A phenylalanine on a loop of the bacterial toxin RelE is the landmark of this site, and the starting design, an 80-residue helical minibinder, gathers a cluster of side chains around its ring.

Target sequence: MRIIAVKNLKEFWERHPQAKNSLKSWHDETKKANWNNTQDIKKRYIRADFLKNNRVIFDISGNRCRLVVEINYNFKIVFIKFIGTHKEYEEIDPEMINEY

Starting binder: QSAAELIKFGELLGLDAQELEGVKAFDKEMKYVMKTAKKYGFSKKQVRKFMKKHKRDFAQELGLKESVIEELVDVYLALQ

Folding the sequences together gives this model.
């Protein structure tokens, strides 16, 4: 998959170094992946939540962080919509957020 | 070369040096999008719809205004 807004991941893990390895691992795995549907994601990320408008929520770093993305399966692109701590995630609407 | 034509267009718009780097990066993103479109049989109309839907994401990634993204899409597709 192509990932858009990788800068946002780097900015977040610079503020939260404990999340760096988990987010970098997610990034490297996702870049190599070829996701055609939600089941391809669920096979690797069994705790992922699937929302309207092709949005997916990943639990990162032992549920300490939430990563919200929007996926275009046709063009094989993952758009990062939000990356934050669990506390920050409680303050957003994951279906509507366009952070960045 | 599409990169050269997009840069000429950006210069005509009065884009600064940082924004012109964004235009070079836009050319690279569109090459990926067009390669994917060719692989899966998507039309220019489908590519335009995709880029319009995600113009805010590309604008933020590339450091360009959304209106500039829309114009660059039109210029790029006319060159194809």
């Amino acid at each position: 998959m192509r990932i858009i807004a990788v800068k946002n991941l780097k900015e977040f893990w610079e503020r939260h170094p404990q999340a760096k390895n988990s987010l970098k691992s997610w990034h490297d795995e996702t870049k190599k992946a070829n996701w055609n549907n939600t089941q391809d994601i669920k096979k690797r990320y069994i705790r992922a939540d699937f929302l309207k408008n092709n949005r997916v929520i990943f639990d990162i770093s032992g549920n300490r962080c939430r990563l919200v993305v929007e996926i275009n399966y046709n063009f094989k692109i993952v758009f990062i919509k939000f990356i934050g701590t669990h506390k920050e995630y409680e303050e957003i609407d994951p279906e509507m957020i366009n952070e960045y | 070369q599409s990169a050269a034509e997009l840069i000429k267009f950006g210069e005509l718009l009065g884009l600064d040096a940082q924004e012109l780097e964004g235009v070079k990066a836009f050319d690279k993103e569109m090459k990926y999008v067009m390669k994917t479109a060719k692989k899966y049989g998507f039309s220019k109309k489908q590519v335009r719809k995709f880029m319009k839907k995600h113009k805010r994401d590309f604008a933020q990634e590339l450091g360009l205004k959304e209106s500039v993204i829309e114009e660059l899409v039109d210029v790029y597709l006319a060159l194809q």

That ring is the target's Phe75. The binder's second and third helices also cover a hydrophobic strand surface formed by target Ile4, Ile77 and Phe79, and make salt bridges to target Arg2 and Lys81. All structures and effects on binding here are computed, not measured, and reflect how a structure prediction model judges the interface. Each candidate is built on the current lead, initially the starting design, and compared with it.

## Candidate 1: position 50

With asparagine in place of Phe50, predicted binding is weaker. From the binder's third helix, the phenylalanine lies against target Asn72, Phe75, Ile77 and Phe79. The variant cannot be placed reliably on the target, probably because a small polar amide is a poor substitute on so greasy a patch.

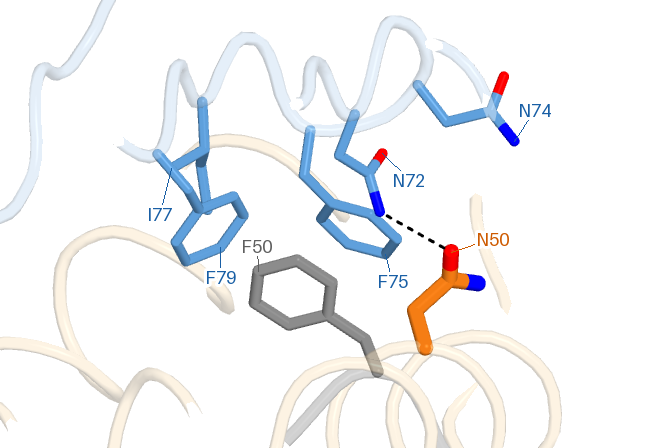
Asparagine in place of Phe50 near target Phe75, Ile77 and Phe79, with the old side chain gray, the new one orange and target residues blue. Here and below, any dashes link polar atoms that lie close in one sampled model; the text goes by what most predictions agree on, which may be fewer bonds.

## Candidate 2: position 50

Tyrosine in place of Phe50 gives a poorer predicted binder. The ring still meets target Asn72, Phe75 and Ile77, though no longer Phe79. The only chemical addition is a hydroxyl, so a plausible cost is putting a polar group into largely nonpolar surroundings.

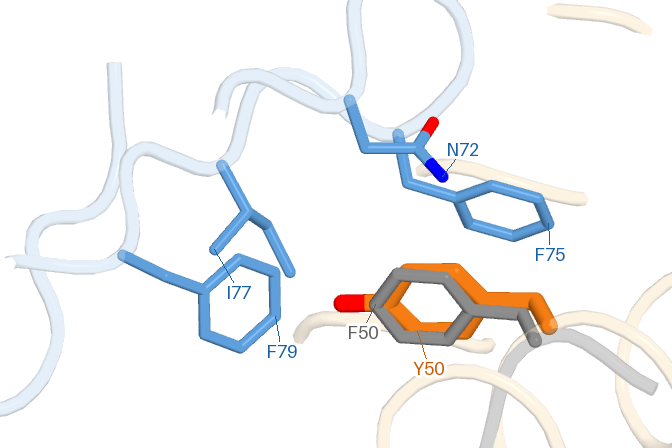
Tyrosine in place of Phe50, with target Asn72, Phe75, Ile77 and Phe79.

## Candidate 3: position 60

Lysine in place of Gln60, on the third helix, leaves predicted binding about the same. Glutamine rests against target Tyr100 and hydrogen bonds to its backbone, whereas lysine keeps only the packing. That bond seems to contribute little, and the starting design remains the current lead.

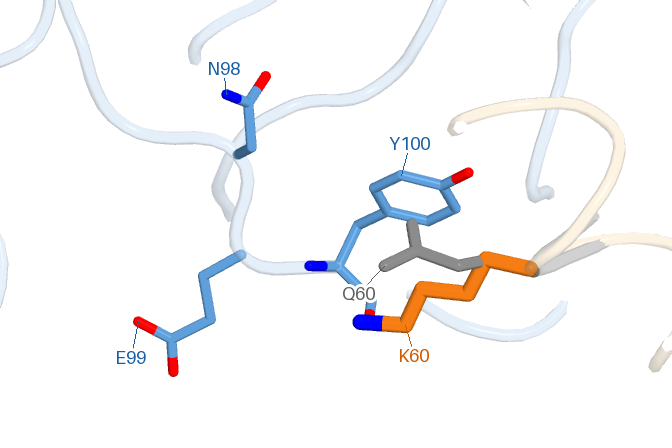
Lysine in place of Gln60, beside target Asn98, Glu99 and Tyr100.

## Candidate 4: positions 42 and 54

Methionine in place of Phe42 plus aspartate in place of His54 is strongly disfavored by the calculation. Phe42, in the binder loop between the contacting helices, covers target Asn74 and Phe75, while His54 on the third helix touches target Phe79. No dependable complex emerges for the variant. Losing an aromatic ring and setting a charge beside Phe79 could each hurt.

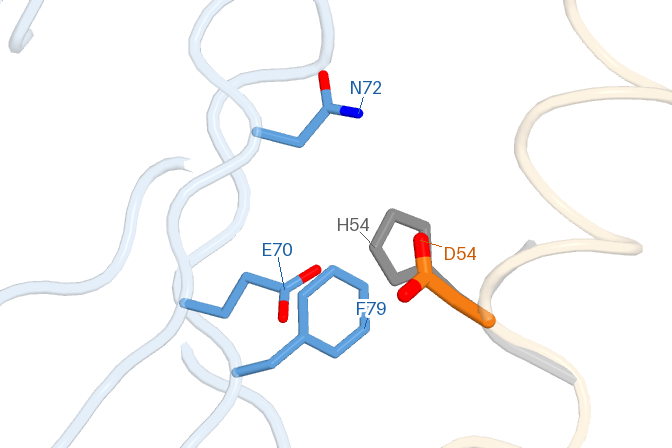
Aspartate in place of His54, with the variant laid onto the earlier design's pose near target Glu70, Asn72 and Phe79.

## Candidate 5: positions 29 and 54

With methionine in place of Glu29 and leucine in place of His54, the design is far less likely to bind, by the model. The edits remove the second helix's salt bridge to target Arg2 and the histidine lying against target Phe79. The new binding arrangement is too uncertain to show which loss matters more.

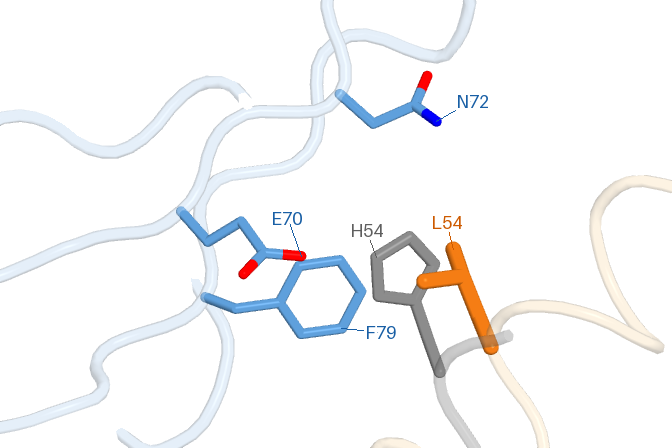
Leucine in place of His54, near target Glu70, Asn72 and Phe79.

## Candidate 6: positions 47 and 61

Tryptophan in place of Val47 and lysine in place of Glu61, both on the third helix, make predicted binding much weaker. In the current lead, Val47 touches target Phe75, and Glu61 meets target Ile4 and hydrogen bonds to the backbone of Ala5. The model finds no convincing fit afterward. Tryptophan may crowd Phe75, and the charge reversal may add a cost of its own.

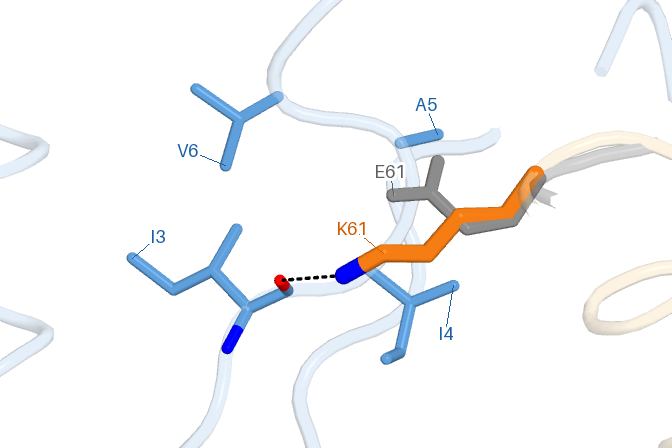
Lysine in place of Glu61, alongside target Ile3, Ile4, Ala5 and Val6.

## Candidate 7: positions 36 and 42

With valine in place of Thr36 and tyrosine in place of Phe42, the modelled interface improves. Valine keeps threonine's branched shape and its contact with target Phe75, but trades a hydroxyl for a methyl, which should suit an aromatic neighbor. Tyrosine preserves the packing against target Asn74 and Phe75 and adds a hydrogen bond to the Asn74 backbone. Elsewhere, binder Glu61 loses its bond to target Ala5. Either edit could supply the gain, and both pass into the current lead.

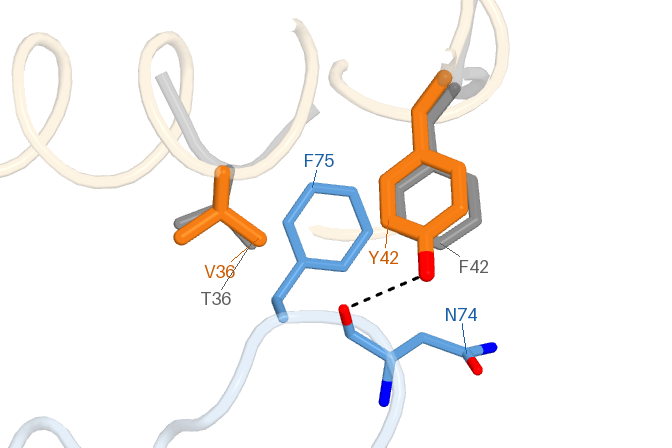
Tyrosine in place of Phe42 and valine in place of Thr36, with target Asn74 and Phe75.

## Candidate 8: position 50

Leucine in place of Phe50 makes no appreciable difference to predicted binding and is not kept. It reaches target Asn72 and Phe75 but not Ile77 or Phe79. Meanwhile, binder Lys53 gains a salt bridge to target Glu70, Glu61 regains its bond to target Ala5, and His54 loses a hydrogen bond to target Asn72. A smaller hydrophobic residue appears tolerable, perhaps helped by these adjustments.

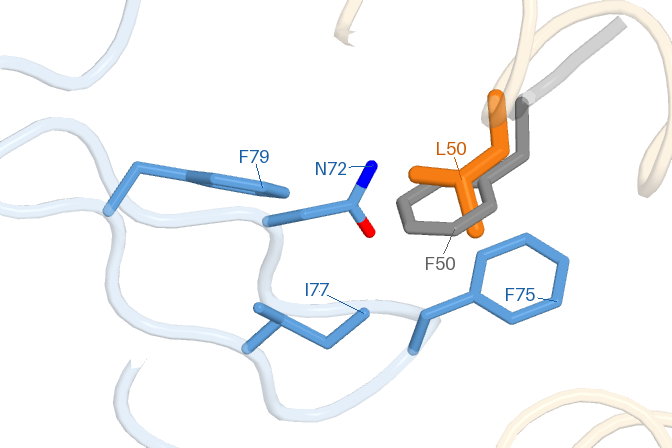
Leucine in place of Phe50, among target Asn72, Phe75, Ile77 and Phe79.

## Candidate 9: positions 42 and 60

Isoleucine in place of Tyr42, together with lysine in place of Gln60, weakens predicted binding. Isoleucine still touches target Asn74 and Phe75 but cannot make tyrosine's backbone hydrogen bond, and binder His54 loses its bond to target Asn72. Lysine stays against target Tyr100 and adds contact with Ala5, a hydrogen bond to Asn8 and a salt bridge to Glu11. Since this lysine is neutral alone in the starting design, suspicion falls on the loss of tyrosine.

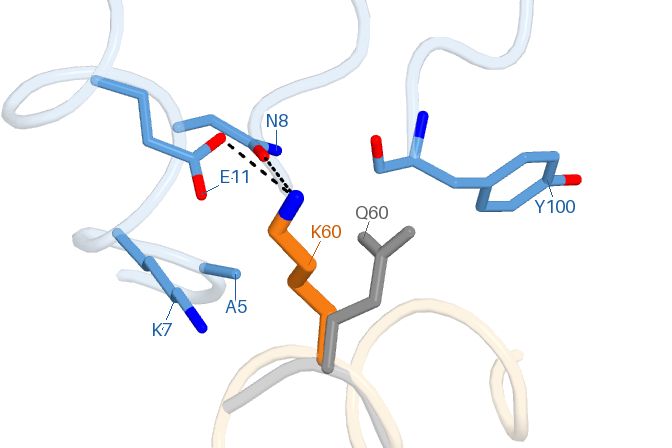
Lysine in place of Gln60, with the old binder laid onto the new pose near target Ala5, Asn8, Glu11 and Tyr100.

## Candidate 10: positions 28 and 29

Aspartate in place of Lys28 with isoleucine in place of Glu29 is favored by the calculation. Lys28 has no stable target contact, but aspartate there takes over the salt bridge to target Arg2, while Ile29 only grazes target Arg2 and Ile4. Binder Tyr32 exchanges a hydrogen bond to the target backbone at Phe75 for one at Arg2 and settles against Lys76. Binder Glu61 recovers its bond to target Ala5, and His54 loses its bond to target Asn72.

Replacing a positive charge near Arg2 with a negative one plausibly helps, although the edits are not tested separately. Both join the current lead.

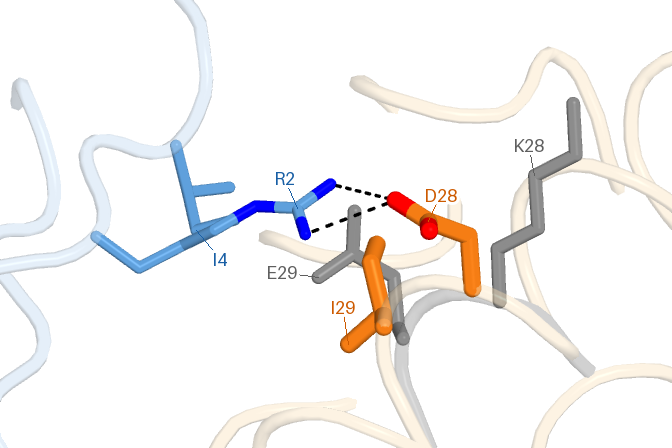
Aspartate in place of Lys28 and isoleucine in place of Glu29, with target Arg2 and Ile4.

## Candidate 11: position 50

With lysine in place of Phe50, the modelled interface deteriorates sharply. Of the ring's target partners, lysine retains only Phe75, and binder Tyr32 also loses touch with target Ile77. Leucine's tolerated loss of packing suggests that the greater problem is a charge on this hydrophobic surface.

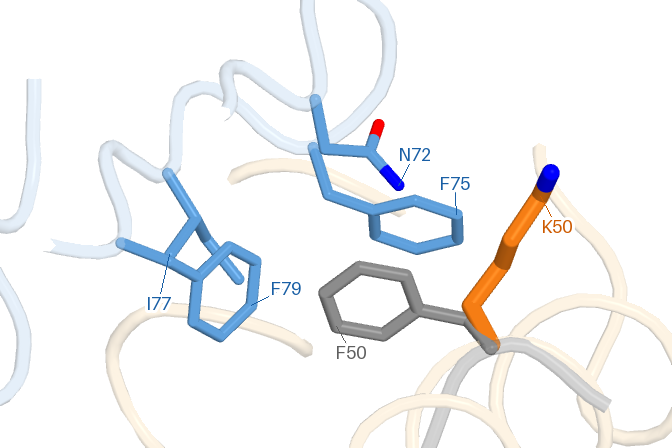
Lysine in place of Phe50, with target Asn72, Phe75, Ile77 and Phe79.

## Candidate 12: positions 36 and 50

Aspartate in place of Val36 and leucine in place of Phe50 yield a much poorer predicted binder. Where valine sits against target Phe75, aspartate merely brushes that loop, and leucine again reaches only target Asn72 and Phe75. Binder Tyr32 and Tyr40 lose their packing with target Ile77 and Lys76, respectively. Leucine alone is tolerated in an earlier lead, so a carboxylate beside Phe75 is the likelier cause.

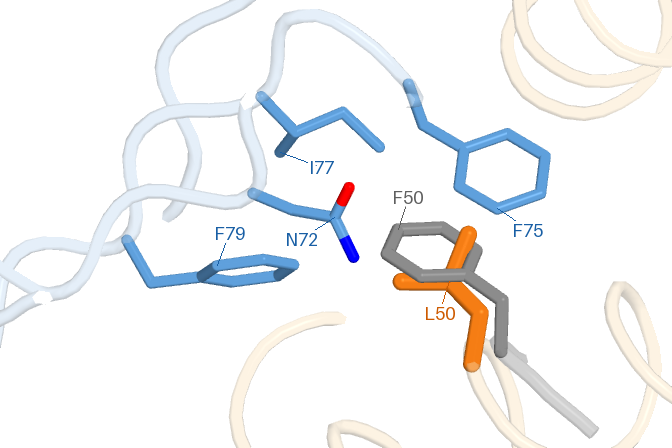
Leucine in place of Phe50, near target Asn72, Phe75, Ile77 and Phe79.

## Candidate 13: position 29

Threonine in place of Ile29 leaves the design about as likely to bind, by the model. A glancing contact with target Arg2 and Ile4 becomes a hydrogen bond to Arg2. With binder Asp28 already engaging that arginine, another polar partner may add little. Isoleucine stays.

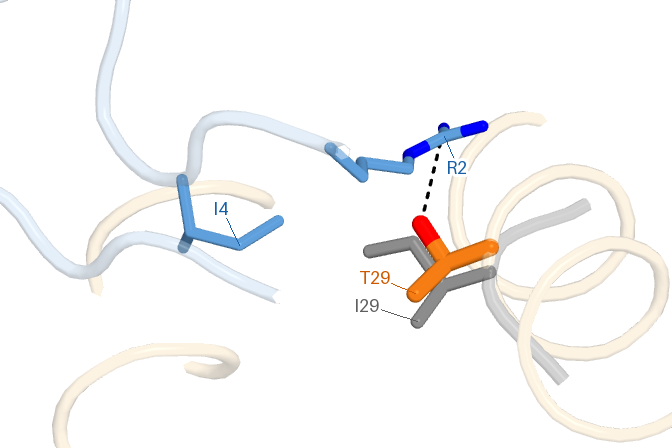
Threonine in place of Ile29, beside target Arg2 and Ile4.

## Candidate 14: positions 36 and 50

With asparagine in place of Val36 and methionine in place of Phe50, predicted binding holds roughly steady, and neither edit is kept. Asparagine replaces valine's packing against target Phe75 with a hydrogen bond to its backbone. Methionine holds target Phe75 and Ile77 but gives up Asn72 and Phe79. Binder Tyr42 shifts its hydrogen bond from the backbone of target Asn74 to the side chain, and Tyr32 leaves target Ile77. A neutral amide with a bonding partner seems acceptable at 36, as does a flexible nonpolar chain at 50.

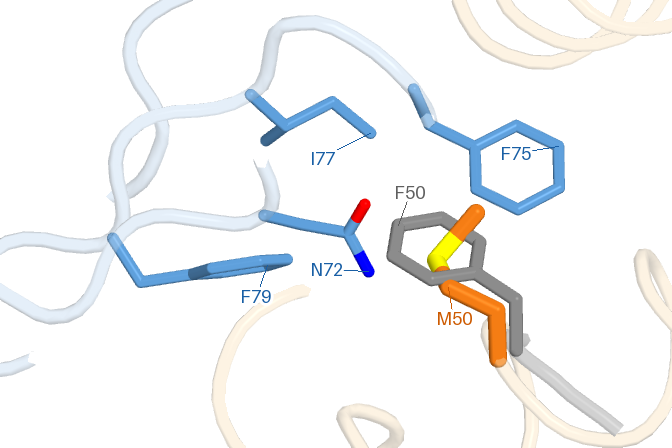
Methionine in place of Phe50, among target Asn72, Phe75, Ile77 and Phe79.

## Candidate 15: positions 46 and 56

Isoleucine in place of Gln46 and glutamine in place of Arg56, both on the third helix, leave the modelled interface about as good as before. Isoleucine turns a marginal contact with target Phe75 into proper packing. Position 56 swaps a hydrogen bond to the backbone of target Tyr100 for one to Asn98. The effects may be small or may cancel, and the current lead stands.

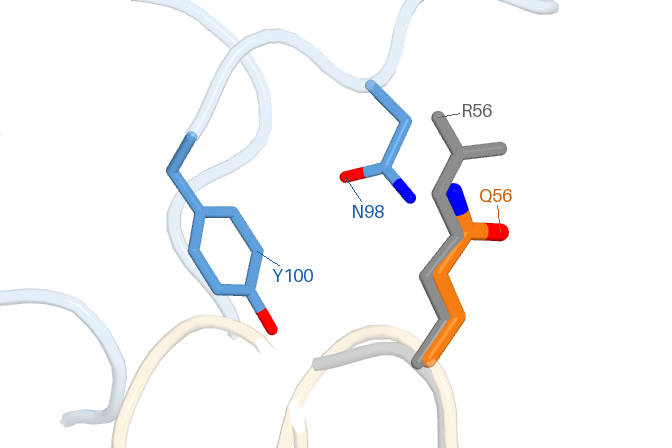
Glutamine in place of Arg56, with target Asn98 and Tyr100.

## Candidate 16: position 57

Glutamate in place of Asp57 makes predicted binding stronger and is carried forward. Both acids lie against target Phe79 and form a salt bridge with Lys81, so their own contacts do not explain the gain. The extra methylene may let the third helix sit more comfortably. In keeping with a small adjustment, binder Val36 now reaches target Lys76, and Arg56 gains a hydrogen bond to the backbone of target Asn98.

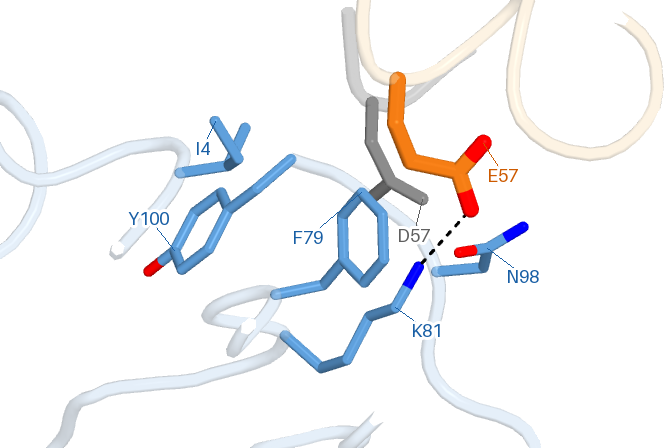
Glutamate in place of Asp57, with target Ile4, Phe79, Lys81, Asn98 and Tyr100.

## Candidate 17: positions 50 and 61

Arginine in place of Phe50 combined with aspartate in place of Glu61 is heavily disfavored by the calculation. There is no trustworthy placement from which to read new contacts. Arginine would bring a charge to the patch around target Phe75, Ile77 and Phe79, much as lysine does. The shorter acid may also fall short of target Ile4 and the Ala5 backbone.

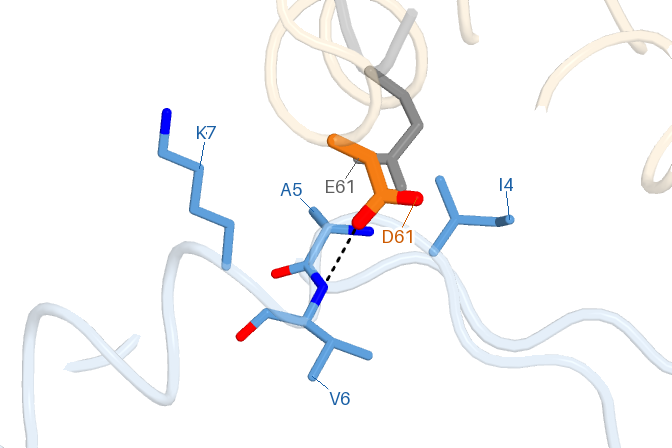
Aspartate in place of Glu61, near target Ile4, Ala5, Val6 and Lys7.

## Candidate 18: positions 42 and 56

With tryptophan in place of Tyr42 and lysine in place of Arg56, predicted binding is far weaker. Tryptophan touches target Phe75 but loses both the packing and the backbone hydrogen bond at Asn74. Arginine, despite lying near the like charge of target Lys81, hydrogen bonds to target Asn98 and the backbones of Asn98 and Tyr100, whereas lysine simply rests against Tyr100. Either set of losses could account for the drop.

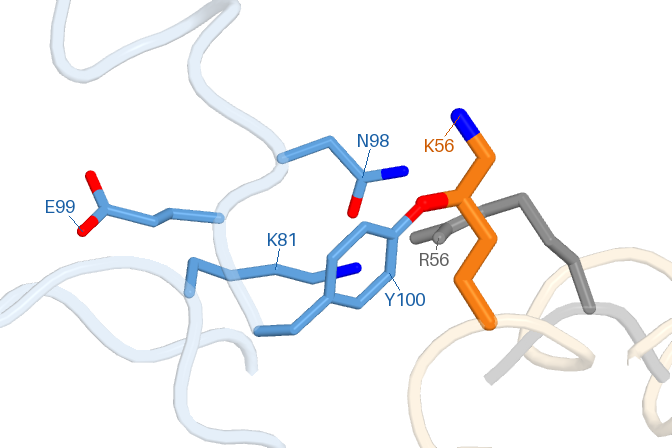
Lysine in place of Arg56, with target Lys81, Asn98, Glu99 and Tyr100.

## What RelE wants from a binder

The best design is candidate 16, a far better predicted binder than the start. It carries Asp28, Ile29, Val36, Tyr42 and Glu57, and its interface is modelled with confidence.

Final binder: QSAAELIKFGELLGLDAQELEGVKAFDDIMKYVMKVAKKYGYSKKQVRKFMKKHKREFAQELGLKESVIEELVDVYLALQ

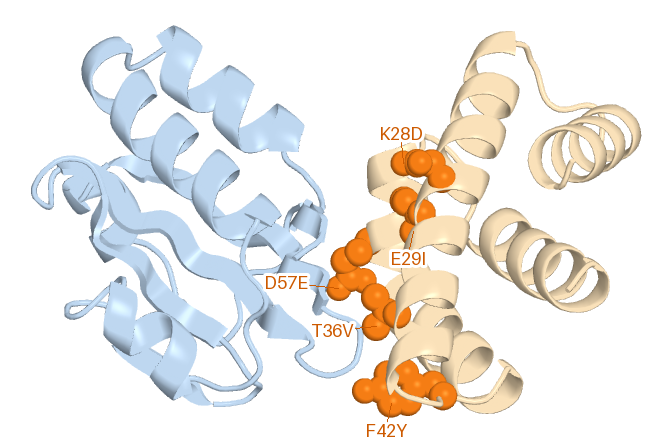
The whole final complex, with the target pale blue, the binder pale orange and side chains that differ from the start as orange spheres.

The predictions favor an uncharged, mostly hydrophobic enclosure for target Phe75, built from binder Val33, Val36, Tyr42, Val47 and Phe50. Binder Tyr32, Tyr40, His54 and Phe58 extend the cover across target Lys76, Ile77 and Phe79. Position 50 does best with a nonpolar side chain: phenylalanine reaches furthest, while leucine is tolerated, as is methionine alongside Asn36. At 42, the preferred designs have tyrosine, which both covers the target loop and bonds to its backbone.

Around that core, the calculation favors acids facing the target's positive charges, with aspartate at 28 (tested alongside Ile29) for Arg2 and glutamate over aspartate at 57 for Lys81. Binder Arg56 and Glu61 bond to the target backbone and look worth keeping, although Arg56 gives way to glutamine without net cost when paired with Ile46. Positions 29 and 60 show some freedom.

The clearest thing to avoid, by these predictions, is a polar or charged residue at 50. Paired edits also caution, less decisively, against aspartate at 36, tryptophan at 42 or 47, a nonaromatic residue at 42, and replacing His54 or Glu61.